# Mutations in a nanobody against a cation diffusion facilitator

The target was a cation diffusion facilitator family transporter from Rhodospirillales.

Target sequence: MRSLGVLMDRELPDSERKRVREVVLSHPEARGLHDLRTRSTGTGEHIEFHLELDPDLTLARAHDITDDIEQHLRAAFPTAEFTIHQEPAGLEDERLDHRLRR

Starting nanobody (both chains numbered sequentially): QVQLVESGGGLVQAGGSLRLSCAASGYTDGIIAMGWFRQAPGKEREGVAAMWLLYDYTLYADSVKGRFTISRDKGKNTVYLQMDSLKPEDTATYYCAAEVIDDSDGKSVQWGQGTQVTVSS

Predicted starting complex, target first:
Amino acid sequence: MRSLGVLMDRELPDSERKRVREVVLSHPEARGLHDLRTRSTGTGEHIEFHLELDPDLTLARAHDITDDIEQHLRAAFPTAEFTIHQEPAGLEDERLDHRLRR
Amino acid sequence: QVQLVESGGGLVQAGGSLRLSCAASGYTDGIIAMGWFRQAPGKEREGVAAMWLLYDYTLYADSVKGRFTISRDKGKNTVYLQMDSLKPEDTATYYCAAEVIDDSDGKSVQWGQGTQVTVSS
């Protein structure tokens, strides 16, 4: 008989995963997001992803951008824990905001 | 899926003002930014102003800073471009644009049909 614990390895619903993407990608400096992993825990959510940023940013600027995104994520998911991996854009990504900045 | 309708264009004398409006309809939940571009005959389309809706950031082209102001109605997908101290160089077709995300992390730009602004000297 399988335990419920073994059967409870699940992602958040698609609508909540979409909301995470919306908050992250709504930041003008967010170049992209990939490897979004989510799961429901007993007390909240665990949300992890790779945030793609301009490789020429200073460390301080990258930190400020990530903090701003995390603050908006905490407002949307107050009980969640976040793990955000900064990653340089341009290796795997199209320049999605290019049209608005030209 | 998103439809953008511009209004407010016209003919104005140099030094005058115009206010452009852009109303978004259809699937508006994925709109993350709205803005204005312009294109004069024989030139490439260029960015004028943009606003990121969740984070409240704005960006202006250097040529319009201090003269143009982008704004929006809270709770609505309508943005405005207030254009003051207009110059003949501002003559162009002005396009509303919306940056939209879809279910697969894709971003795309949706365009309006444009409204003509003509500034006479």

All structures and binding outcomes below were computed, not measured.

## L54V and Y55S

In CDR2, L54 packed against target V23, S26 and H72. Y55 hydrogen-bonded to the target's V23 backbone and contacted its S26, H27, D68, I69 and H72. Predicted binding by this candidate trailed far behind that of the parent, the starting nanobody. No reliable pose emerged, perhaps because the smaller side chains left this helical surface uncovered.

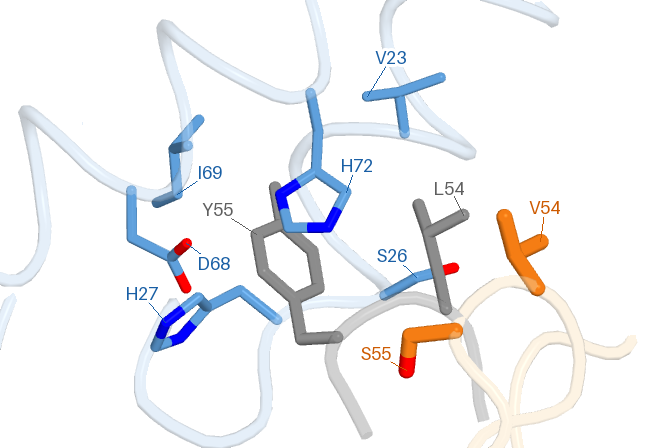
Y55S and L54V near target V23, S26 and H72, with old side chains gray, new ones orange and target residues blue. Dashes in these pictures mark polar contacts in a single prediction; the text counts only contacts that most of the models share.

## D29E, L54I and Y55L

The same CDR2 pair was mutated along with CDR1 D29, which had no stable contact. Together, these mutations greatly hindered predicted binding. The placement was again uncertain, suggesting that hydrophobicity alone could not replace tyrosine's ring and hydroxyl.

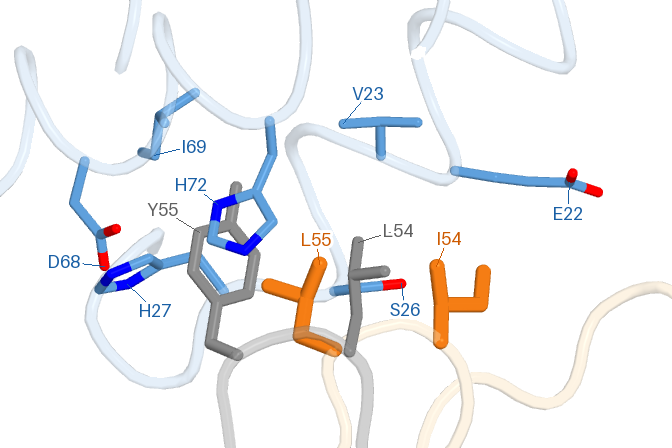
Y55L and L54I near target V23, S26 and H72.

## K107M and V109Y

In CDR3, K107 hydrogen-bonded to the target's L25 backbone and packed against its L25 and L96, while V109 grazed target R99. Under these mutations, modelled affinity went down. Y109 formed hydrogen bonds to the target's E94–L96 backbone, but M107 only packed against target L25 and R95. Losing the lysine's hydrogen bond may have outweighed the gain.

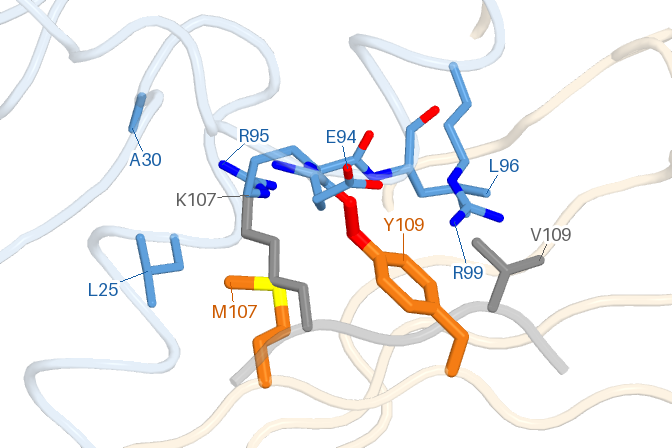
K107M and V109Y near target L25 and E94–L96.

## L54D and E99Q

This candidate changed L54, on target V23, S26 and H72, and CDR3 E99, which brushed target L96 and L100. In predicted binding, the advantage went to the parent. Q99 hydrogen-bonded to the target's E94 backbone and D54 to target S26, but the leucine's packing vanished. A carboxylate probably suited that partly nonpolar patch poorly.

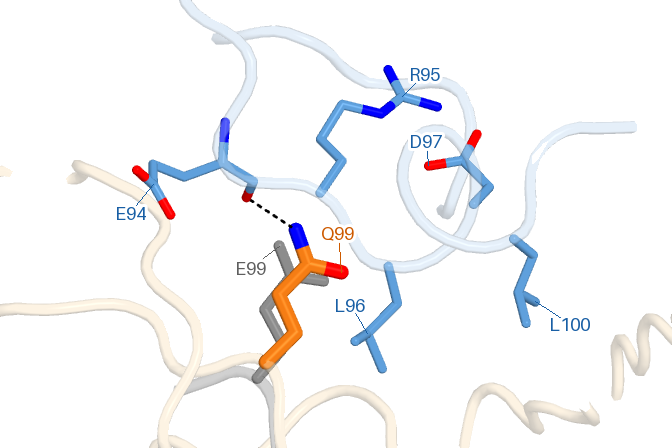
E99Q near target E94, R95 and L96.

## I32V and Y57K

CDR1 I32 rested on target S26, while CDR2 Y57 lay against target H27 and P28 and hydrogen-bonded to its D68. As a result of the mutations, predicted affinity was gained, and this candidate became the parent. K57 formed a salt bridge with target D68, and V32 touched target L25 and S26. Elsewhere, binder D29 paired with target K18, and binder D105 reached target L33. Charge pairing plausibly helped, though neither mutation was tested alone.

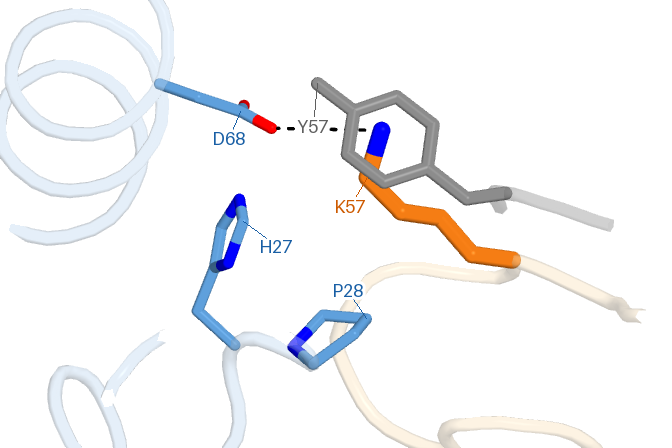
Y57K near target H27, P28 and D68.

## D29P and I101L

D29 now held a salt bridge with target K18, and CDR3 I101 packed against target E22 and L25. The model suggested that these mutations left affinity about where it was, so the parent was retained. L101 kept the same partners and P29 had none, implying that the bridge was dispensable or its loss offset.

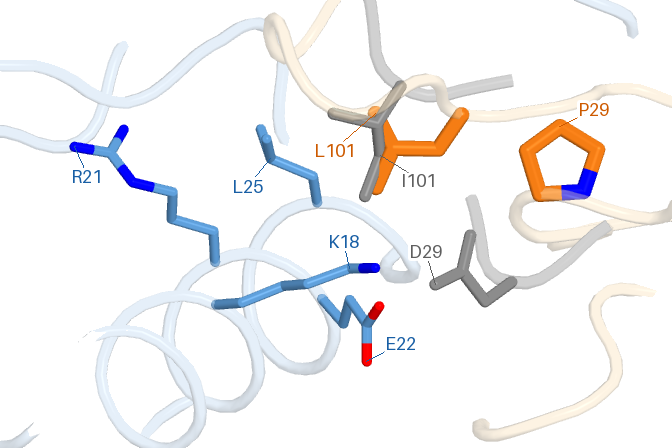
I101L and D29P near target K18, E22 and L25.

## W52G and L59Y

In CDR2, W52 contacted target P28, L96 and D97, and L59 contacted target D97, L100 and R101. Predicted binding fell far short of the parent's. G52 made no lasting contact and Y59 touched only target P28. The loss of their packing on the target's C-terminal helix was a likely cause.

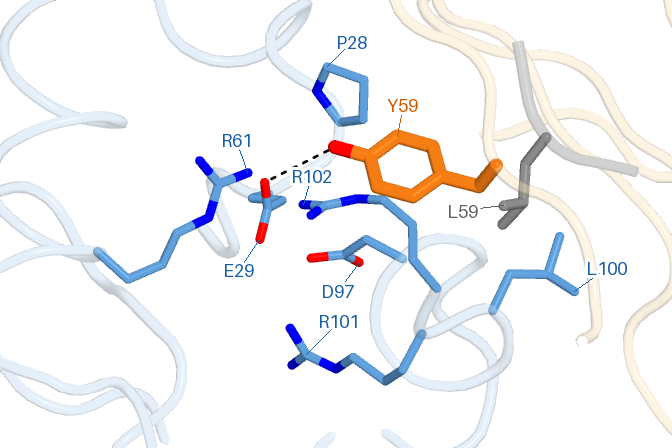
L59Y near target P28, D97, L100 and R101.

## T58I and G106R

CDR2 T58 had no persistent contact, and CDR3 G106 skimmed target L25, R31 and G32. For this binder, the pair helped predicted binding and was carried forward. R106 formed salt bridges with target E52 and D93, while I58 made no stable contact. The arginine's reach to these acids probably explained the gain, which came although binder K57 lost its bridge to target D68.

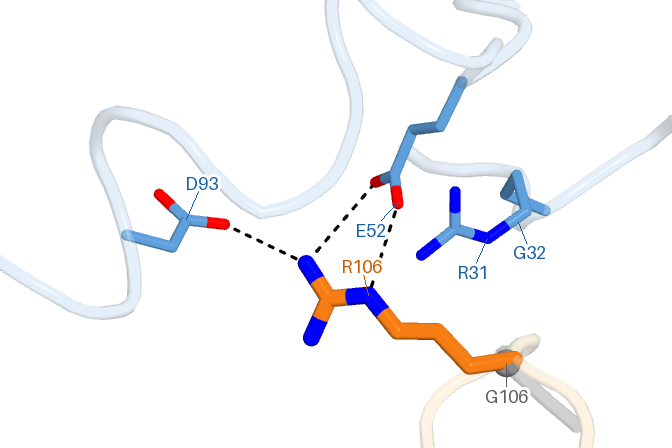
G106R near target R31, E52 and D93.

## L54K and D105Y

L54 lay on target V23 and S26. CDR3 D105 formed a salt bridge with target R21 and a backbone-to-backbone hydrogen bond with target L33. Under these mutations, computed affinity dropped sharply. K54 kept only target S26, and Y105 packed against target R21 and L25 without either polar link. Binder R106 also lost target E52, suggesting that CDR3 had been disturbed.

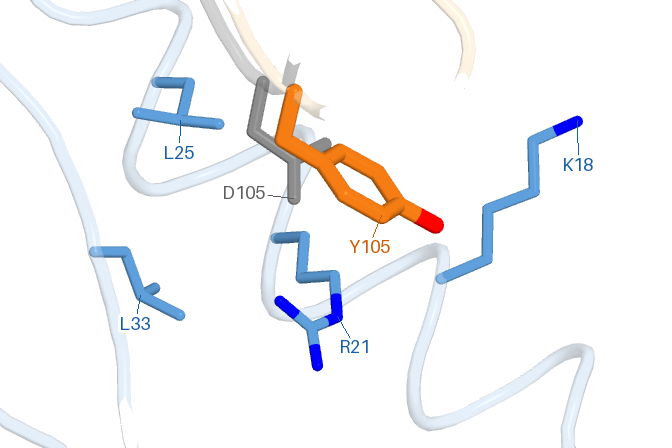
D105Y near target R21, L25 and L33.

## Y55G, S104H and K107E

Y55 spanned the target surface from V23 to H72, CDR3 S104 grazed target L33, and K107 hydrogen-bonded to the backbone of target L25, H27 and A30. The predicted comparison heavily favored the parent. No dependable pose was found. Removing the ring or turning an amine that faced backbone carbonyls into an acid could each have been responsible.

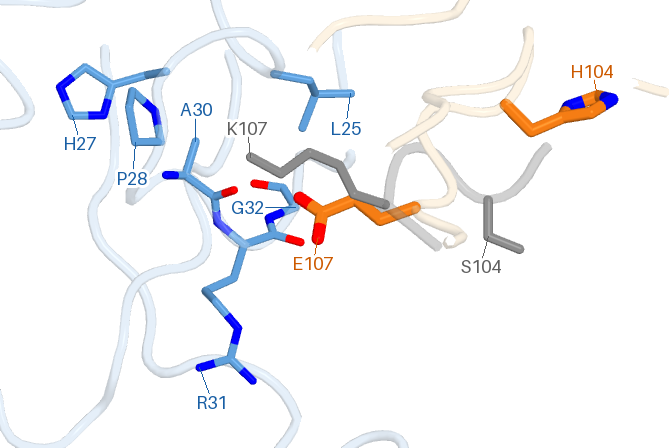
K107E and S104H, laid onto the parent's pose, near target L25, H27 and A30.

## W52F, D105E and R106K

W52 rested on target P28, D105 engaged target R21 and L33, and R106 paired with target E52 and D93. As a result of these conservative mutations, much predicted affinity was lost. F52 still touched target P28, but E105 lost the bridge to target R21, and K106 bridged only to target E52. Side-chain geometry apparently mattered as well as charge.

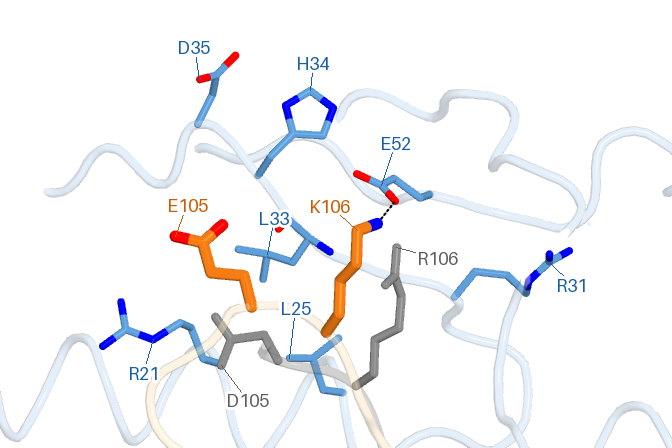
D105E and R106K near target R21, L33 and E52.

## L54Y and Y55H

L54 contacted target V23 and S26, beside Y55, whose partners included target P28 and D68. The model suggested that these mutations left affinity far lower than before. H55 hydrogen-bonded to the backbone of target V23 and H27 but lost P28 and D68, while Y54 lost target V23. The polar bonds seemingly could not replace this packing.

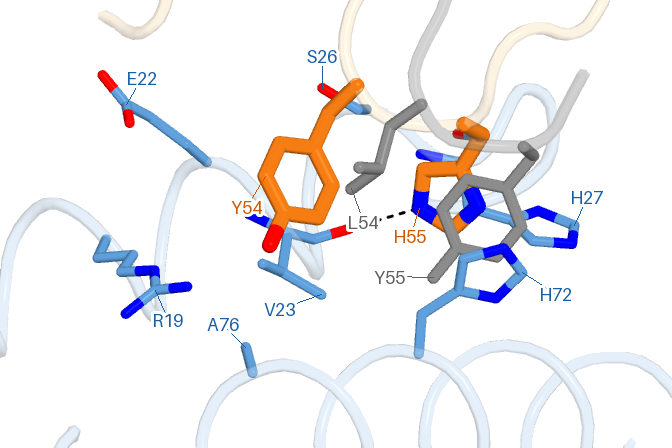
Y55H and L54Y near target V23, S26, H27 and H72.

## W52T and K107Y

W52 packed against target P28, and K107 bonded to the backbone of target L25, H27 and A30. Modelled binding by this candidate was much weaker than the parent's. T52 retained its partner. Y107 gained a hydrogen bond to target R95 but kept only L25 among the backbone partners, probably because a hydroxyl cannot serve several carbonyls as lysine's amine can.

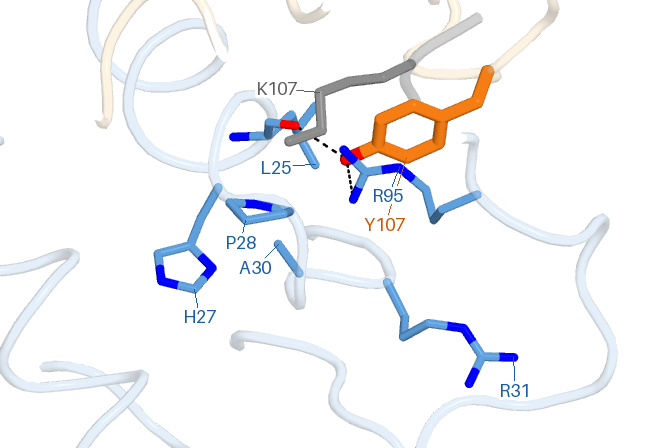
K107Y near target L25, H27, A30 and R95.

## D105L and K107L

D105 held target R21 and L33, while K107 held the target backbone between L25 and A30. Together, the leucines severely hindered predicted binding. L105 packed against target K18 and R21, and L107 against target R95. Neither side chain could form hydrogen bonds, which likely loosened CDR3.

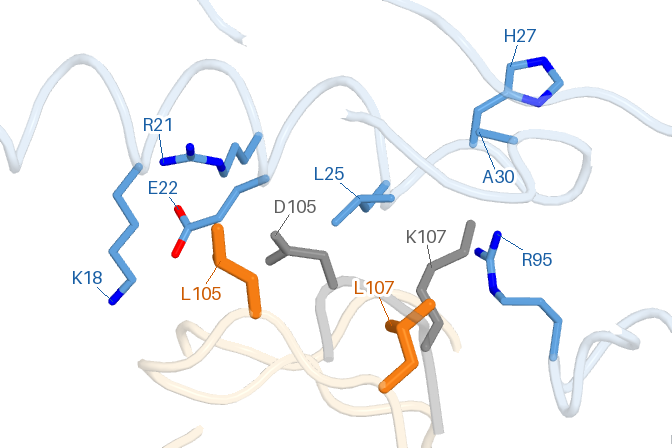
D105L and K107L near target K18, R21, L25 and R95.

## L54I and D103E

L54 sat on target V23 and S26, while CDR3 D103 had no stable partner in this parent. Under these mutations, expected affinity declined. E103 remained unengaged, and I54 exchanged target V23 for E22. The β-branched side chain may have fitted the helix less well.

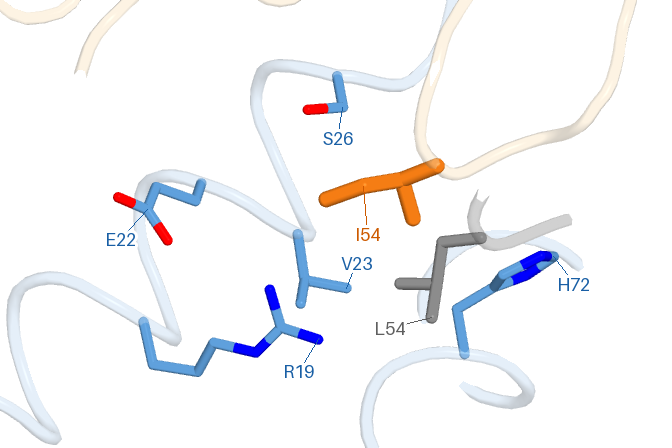
L54I near target E22, V23 and S26.

## A33G, L53F and V109I

A33 in CDR1, L53 in CDR2 and V109 in CDR3 all lacked steady contacts. Against the parent, the predicted binding advantage went to this candidate, which replaced it. I109 packed against target R95 and R99, G33 grazed target L96, and F53 had no lasting partner. Binder K57 also regained its bridge to target D68. Isoleucine's extra reach plausibly contributed, although its effect was not isolated.

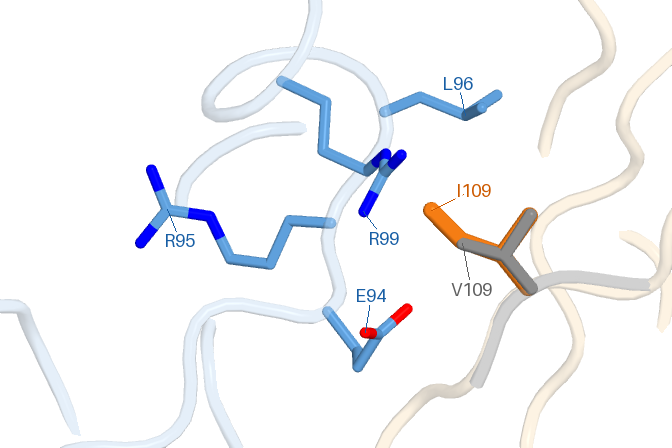
V109I near target R95 and R99, with the earlier binder laid onto the new pose.

## I101F and S104G

I101 packed against target E22 and L25, and S104 brushed target L33. As a result of these mutations, predicted affinity was lost, and the parent was kept. F101 added target R21 to its partners, while G104 had none. The contacts did not explain the decline.

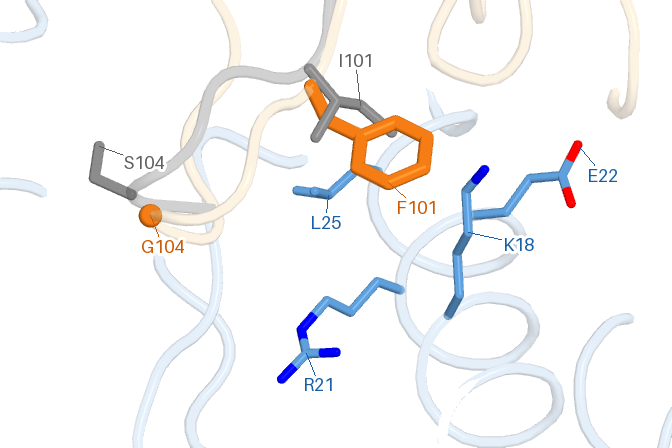
I101F and S104G near target R21, E22 and L25.

## Final design and target preferences

The best design carried I32V, A33G, L53F, Y57K, T58I, G106R and V109I. It was predicted to bind far better than the starting nanobody, with a confidently modelled interface.

Final sequence: QVQLVESGGGLVQAGGSLRLSCAASGYTDGIVGMGWFRQAPGKEREGVAAMWFLYDKILYADSVKGRFTISRDKGKNTVYLQMDSLKPEDTATYYCAAEVIDDSDRKSIQWGQGTQVTVSS

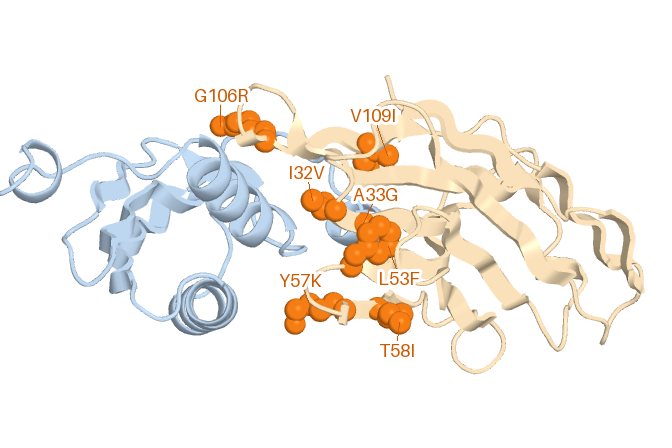
The final complex, with the target pale blue, the binder pale orange and side chains differing from the start as orange spheres.

Because mutations came in groups, individual preferences remained inferences. In CDR2, the predictions favored tryptophan at 52 against target P28 and L96, leucine at 54 against target V23 and S26, and tyrosine at 55 reaching from the target's V23 backbone to D68 and H72. They also favored lysine at 57 near target D68 and leucine at 59 on target L100 and R101.

In CDR3, they favored precisely placed charges: aspartate at 105 for target R21, arginine at 106 for target E52, and lysine at 107 for the backbone of target L25, H27 and A30. Aliphatic side chains suited 101, against target E22 and L25, and 109, against target R95 and R99.

The predictions argued against shrinking binder W52 or Y55, replacing L54, or trading the polar bonds of D105 and K107 for hydrophobic packing. Even chemically similar replacements at these positions appeared only in candidates with weaker predicted binding.